Edits to a minibinder against a Campylobacter two-component regulator

The site on this Campylobacter two-component regulator mixes aliphatic and aromatic side chains with acidic groups and stretches of loop. A binder has to cover nonpolar surface while compensating any polar group that it takes out of water. All effects on binding described here, like the structures behind them, were computed by a structure prediction model, and none was measured.

Target sequence: MIEDVQNALLLAVAKKDEKVFKLSPNIKVNLTNEMIFEGDKQLFLTNIENKILWLFCYNINMVVTYDMIEDYAYEGYEVKKGSIHTAVLRLKKHLEGINVENVSGKGYILKKFSEN

Starting binder sequence: MKERFRPLFEEIERLADRLGRPALGYMIRWSAEELLESGEATPDQVEAILREAIRELEERLRQ

Predicted complex (target, then binder):
């Protein structure tokens, strides 16, 4: 348990593995420099959308709670869940085809794109 | 307890910002705070983890 958490933190920092992955057929991210691409074109998001996206990417396939989003993307300001939902919808609109799902009462989960 | 770790979190976030990975800095802090809150790691263990993270970030900045 403790060893697994220590390894997760070290992997988040040290990582030698999968730093570039796809979120959809045409969207990919690079964790090494926190850059987003559609094909060869780098994309730029609003400040809020960008912070939410990177919380998702560092927690790919795992739930990102409303509290995490509020703490990081909104810098601790109190926001309504409707505001977070709107920001996630804008993110999905900007990044065509990404798989973000609402986990009722908890937050959101971004799933890595995998080809058939 | 947070005051003990504040300088380490600040250094990690500063280094991560220089690497162009501000979200990484936040995720390290969040994870460390979760370990402390849950009791899954002692403060001494968390401090050791954070100091190792700082060393790794510093090495990456040299590359």
């Amino acid at each position: 348990m403790i060893e697994d958490v220590q390894n997760a933190l070290l992997l988040a920092v040290a990582k030698k593995d999968e730093k570039v992955f796809k979120l959809s057929p045409n969207i990919k991210v690079n964790l090494t420099n926190e850059m987003i691409f559609e094909g060869d074109k780098q994309l730029f998001l609003t400040n809020i959308e960008n912070k939410i996206l990177w919380l998702f990417c560092y927690n790919i396939n795992m739930v990102v709670t409303y509290d995490m989003i509020e703490d990081y993307a909104y810098e601790g300001y109190e926001v309504k869940k409707g505001s977070i939902h709107t920001a996630v919808l804008r993110l999905k609109k900007h990044l065509e085809g990404i798989n973000v799902e609402n986990v009722s009462g908890k937050g959101y989960i971004l799933k890595k794109f995998s080809e058939n | 307890m947070k005051e003990r770790f504040r300088p380490l979190f600040e250094e990690i976030e500063r280094l991560a910002d220089r690497l162009g990975r501000p979200a990484l800095g936040y995720m390290i802090r969040w994870s460390a705070e979760e370990l402390l809150e849950s009791g899954e790691a002692t403060p001494d263990q968390v401090e050791a983890i954070l100091r190792e993270a700082i060393r790794e970030l510093e090495e990456r900045l040299r590359q």

The 63-residue starting binder met the target mainly through its second helix, with help from the preceding loop and the third helix. Each mutant was made from the current lead, the best design up to that point, and all edited positions belong to the binder.

Changing Y to F at position 26, in the second helix, was predicted to strengthen binding. The tyrosine had rested against target L55, D71 and Y72 and hydrogen-bonded to D71. Phenylalanine gave up that bond, kept those neighbours and also reached target M68. This largely nonpolar patch probably suited a plain ring better than one bearing a hydroxyl. The mutant became the current lead.

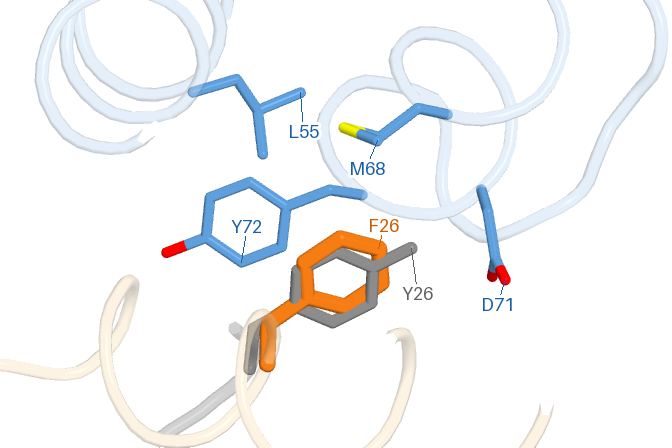
Y to F at position 26, with the old side chain in gray, the new one in orange and target L55, M68, D71 and Y72 in blue. Here and below, any dashes link polar atoms that lie close in one sampled model; the text counts only contacts that most of the models share.

With P to Y at position 22, L to I at position 35 and I to F at position 49, predicted affinity decreased. Binder Y22 made backbone hydrogen bonds to target E34 and Y72, I35 added target I2, and F49 met target Q6 and L9. However, binder R21 and L24 lost their hold on target E34, and binder R60 lost its bond to the target V13 backbone. These losses may have outweighed the gains.

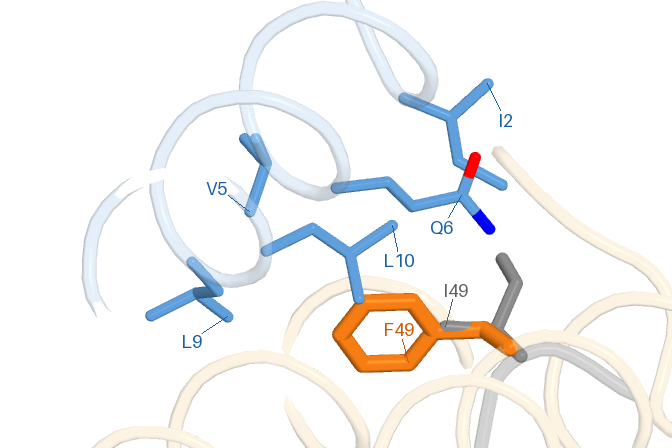
I to F at position 49, with target I2, V5, Q6, L9 and L10.

A mutant combining F to Y at position 26, S to F at position 38 and E to I at position 52 was predicted to be strongly deleterious. The restored tyrosine traded target M68 for the hydrogen bond to D71. Binder F38 found no lasting partner, while I52 touched target L10. Reversing the first edit probably contributed, but its share could not be separated from the others.

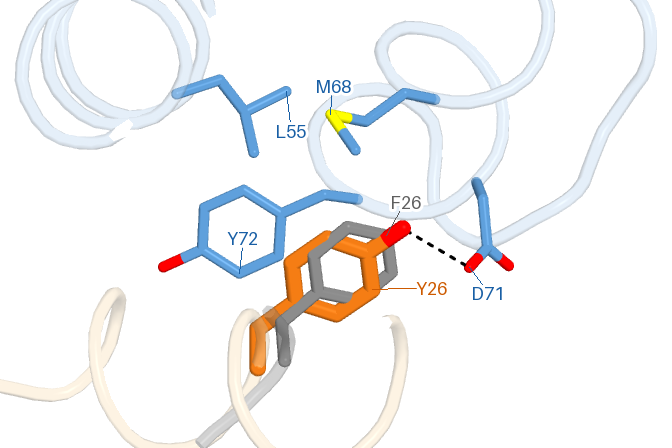
F to Y at position 26, beside target L55, M68, D71 and Y72.

After L to V at position 24, near the start of the second helix, the modelled interaction became much weaker. Valine still touched target A12 and Y58, but the backbone hydrogen bond to target E34 disappeared, as did the contact of binder E56 with target V13. Target D71 gained a salt bridge to binder R29 but also came near the like-charged binder E33. Valine branches close to the backbone, which may have disturbed the helix where it met E34.

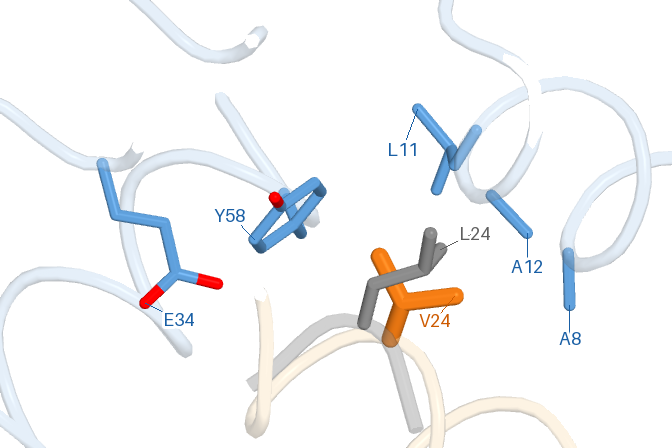
L to V at position 24, with target A12, E34 and Y58.

The edit I to A at position 49, in the third helix, was predicted to be neutral. Isoleucine had no consistent target contact in the current lead, whereas alanine touched target L9, and binder R60 lost its bond to the target V13 backbone. A large side chain seemed unnecessary here. The edit was not kept.

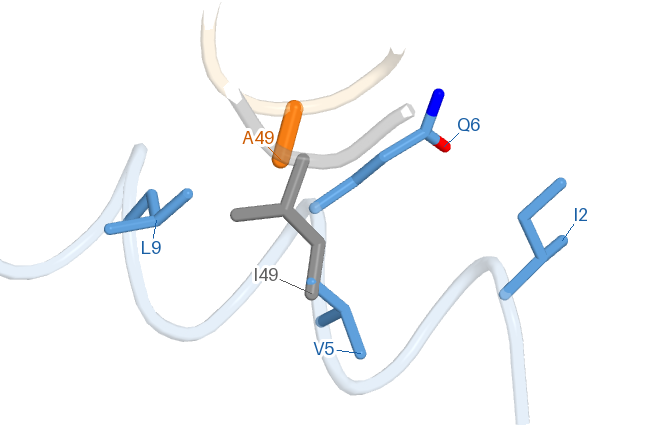
I to A at position 49, with target I2, V5, Q6 and L9.

Together, L to Y at position 19, L to V at position 24 and M to F at position 27 sharply decreased predicted affinity. Binder L19 had only grazed target T32, while M27 had lain against target Y58 and M68. The mutant could not be placed reliably on the target, leaving no new contacts to interpret. V24, already unfavorable alone, was a likely contributor.

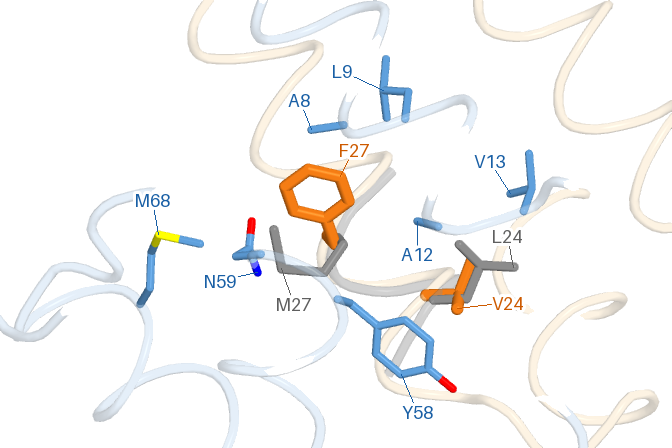
M to F at position 27 and L to V at position 24, with target A12, V13, Y58 and M68.

Substituting L to H at position 24 left predicted affinity about the same. Histidine preserved the backbone bond to target E34 and the contact with Y58, and binder I28 took over target A12. Binder R21 lost its contacts with target L31, T32 and Y58. Set beside valine, this suggested that keeping the E34 bond mattered more than having an aliphatic side chain. The current lead was retained.

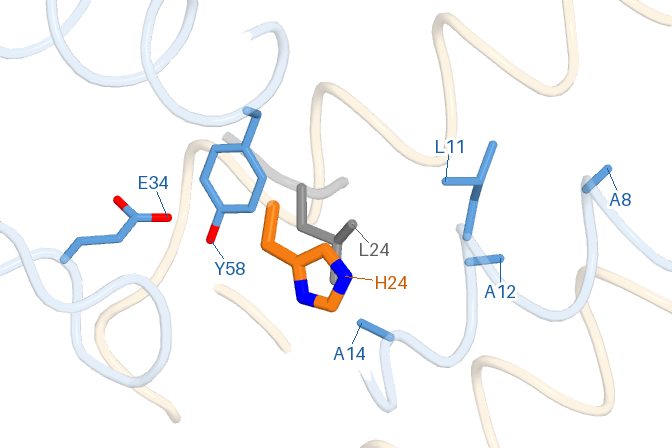
L to H at position 24, with target A12, A14, E34 and Y58.

For L to Y at position 35, the modelled interaction was essentially unchanged, and the edit was not adopted. This residue, late in the second helix, moved from target V5 to L9, apparently exchanging one nonpolar contact for another of similar value.

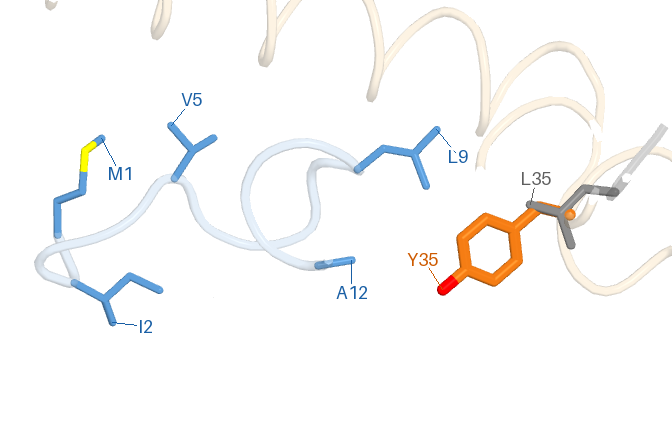
L to Y at position 35, near target I2, V5 and L9.

The combination of A to G at position 23, I to V at position 28 and A to V at position 53 was predicted to weaken binding greatly. No dependable bound arrangement emerged. Of these binder residues, only A23 had consistently engaged the target, sitting against Y58 and Y72 with backbone bonds to E34 and Y72. Glycine may have loosened that helical turn, although it was not tested alone.

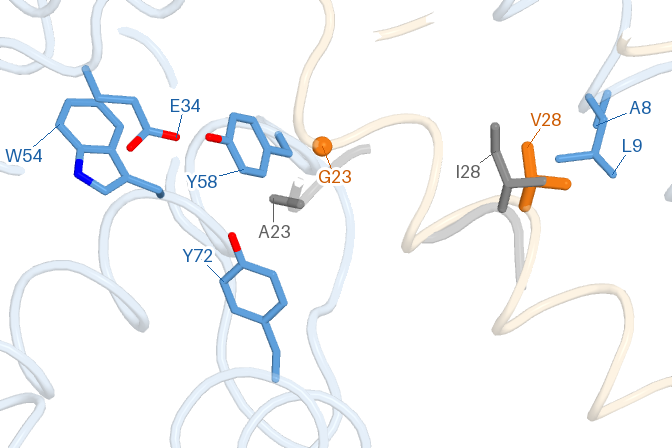
A to G at position 23 and I to V at position 28, with target E34, W54, Y58 and Y72.

Changing A to Q at position 32 made no appreciable difference to predicted binding. Unlike alanine, glutamine reached target L9. Binder R21 added hydrogen bonds to the backbone of target A12 and T32, and binder I49 met target L10. The contacts did not explain the lack of benefit, and the current lead stood.

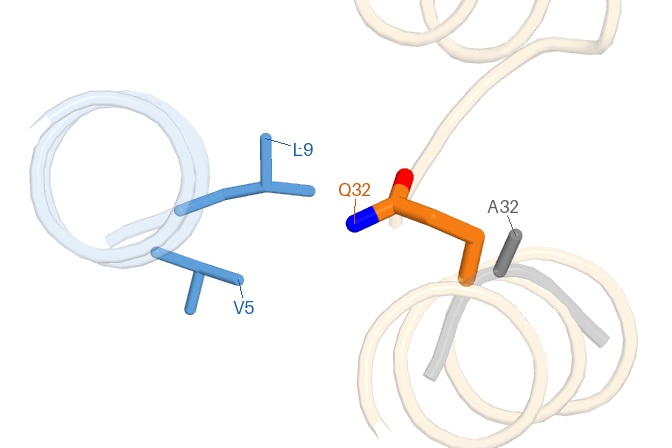
A to Q at position 32, with target V5 and L9.

With F to M at position 26, predicted affinity decreased steeply. Methionine held only target Y72, giving up L55, M68 and D71. Binder M27 moved from target M68 to L55 and Y72, and binder A23 no longer nestled against Y72. A flexible chain apparently could not cover this patch as the broad ring had.

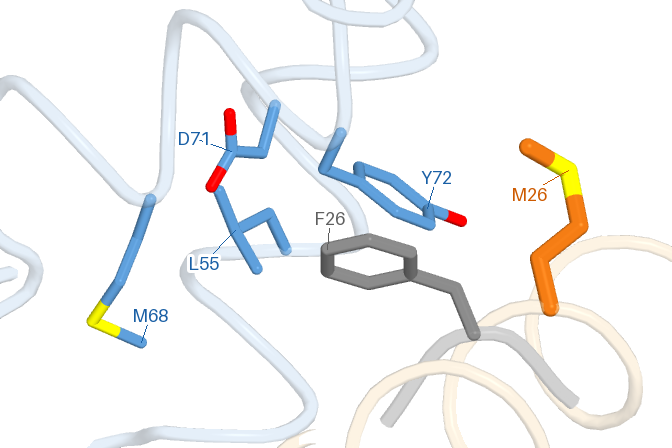
F to M at position 26, with target L55, M68, D71 and Y72.

Introducing L to F at position 19, E to M at position 52 and E to Y at position 56 was predicted to weaken binding. Neither F19 nor M52 settled against the target, and Y56 touched target A14 where glutamate had touched V13. Binder R60 lost its bond to V13, and target D71 again paired with binder R29 while lying close to binder E33. The added nonpolar bulk seemed to find little to cover.

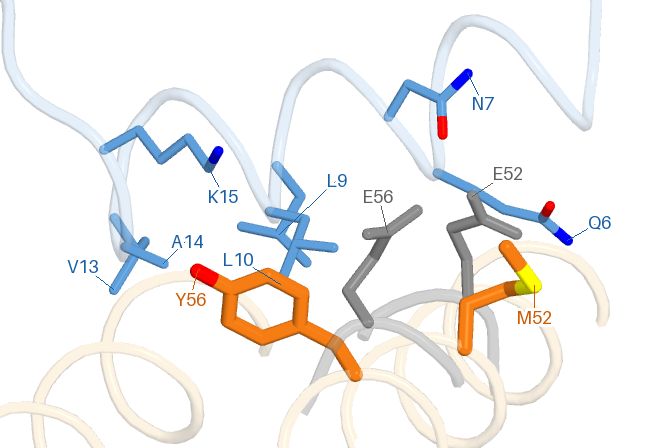
E to Y at position 56 and E to M at position 52, with target L10, V13, A14 and K15.

On its own, P to Y at position 22 was predicted to be deleterious. Proline had only brushed target E34 and Y72. Tyrosine, which has the backbone NH that proline lacks, bonded to E34, but binder R21 and L24 lost their contacts with that residue, just as in the earlier mutant containing Y22. The new bond probably displaced a better arrangement.

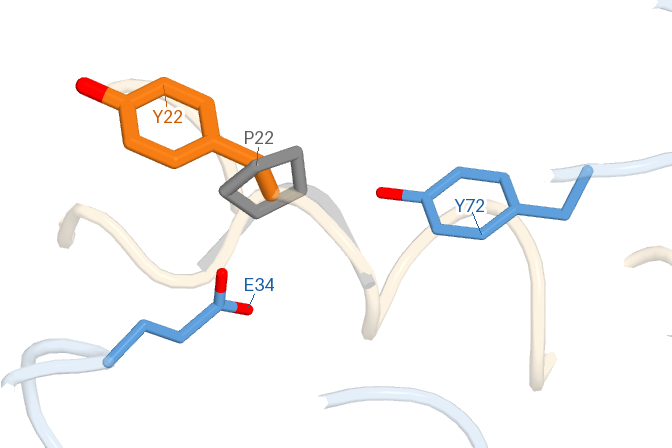
P to Y at position 22, beside target E34 and Y72.

When P to I at position 22, M to F at position 27 and L to F at position 35 were combined, the modelled interaction became far weaker. The binder's placement was too uncertain to assign contacts. Both mutants containing F27 behaved this way, hinting that a rigid ring fitted poorly where methionine met target Y58 and M68, but each carried other edits.

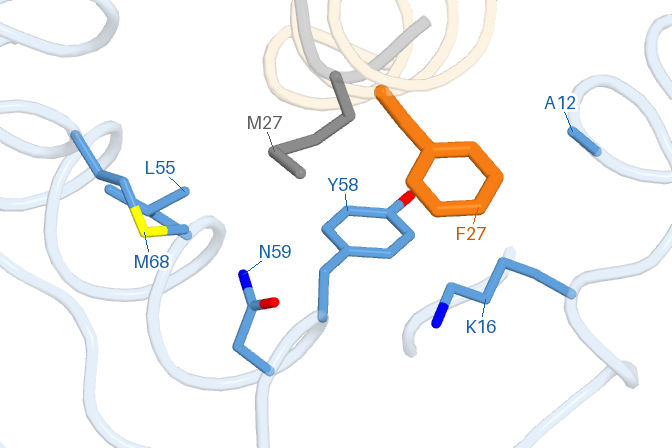
M to F at position 27, with target L55, Y58, N59 and M68.

With L to H at position 24, S to R at position 31 and R to E at position 60, predicted affinity increased. The binder shifted on the target. H24 kept target E34 and Y58, and now lay against target A14 and hydrogen-bonded to its backbone. Where serine had lacked a stable partner, the longer R31 leaned on target L10 and hydrogen-bonded to N59. E60 gave up the arginine's bond to the target V13 backbone and found no replacement.

Elsewhere, binder I28 met target A14, binder L35 moved from target V5 to L10, and binder R21 exchanged its bonds to target L31 and Y58 for one to the T32 backbone. Because H24 alone had been neutral, the gain probably depended on the other edits or on the combination. This mutant became the current lead.

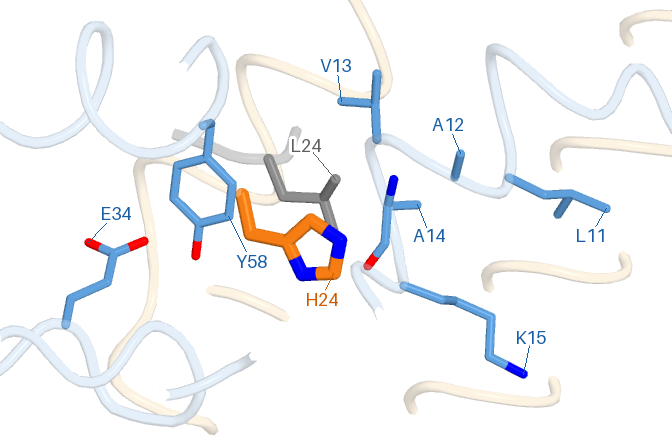
L to H at position 24, with target V13, A14, K15, E34 and Y58.

In that background, A to L at position 23 was predicted to weaken binding severely. Leucine still touched target W54, Y58 and Y72 and added L55, but the backbone bonds to E34 and Y72 were lost. The binder moved, and its R21 left target T32 and E34, although its R29 gained a salt bridge to target D71. The larger side chain probably pushed the start of the helix out of hydrogen-bonding position, and the edit was not kept.

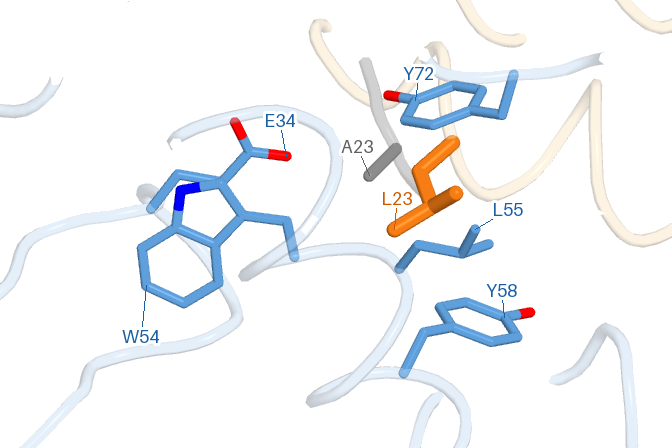
A to L at position 23, with target E34, W54, L55, Y58 and Y72.

The best design overall therefore carried L to H at position 24, Y to F at position 26, S to R at position 31 and R to E at position 60. Its interface was modelled with confidence, and its predicted binding was far stronger than that of the starting binder.

Final binder sequence: MKERFRPLFEEIERLADRLGRPAHGFMIRWRAEELLESGEATPDQVEAILREAIRELEEELRQ

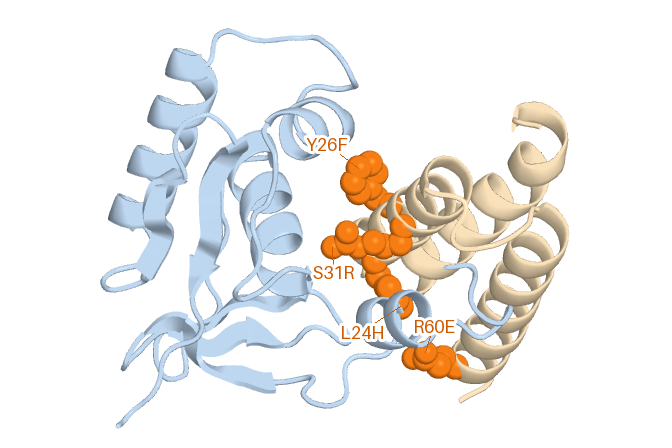
The whole final complex, with the target in pale blue, the binder in pale orange and the side chains that differ from the start as orange spheres.

Against this target, the predictions favored a helix that begins snugly against the site, with backbone bonds from binder positions 23 and 24 to target E34 and from position 23 to target Y72. That arrangement was best served by proline at 22, a small alanine at 23, and leucine or histidine at 24, with binder R21 alongside. The patch formed by target L55, Y58, M68 and Y72 favored a nonpolar aromatic ring at binder position 26, supported by the retained M27 and W30. Histidine at 24 and arginine at 31, reaching the target A14 backbone and N59, were favored as a set with glutamate at 60. The predictions argued against tyrosine at 22, leucine at 23, valine at 24 and methionine or tyrosine at 26, and less certainly against glycine at 23 and phenylalanine at 27. Single edits at positions 32, 35 and 49 were tolerated but brought no predicted gain.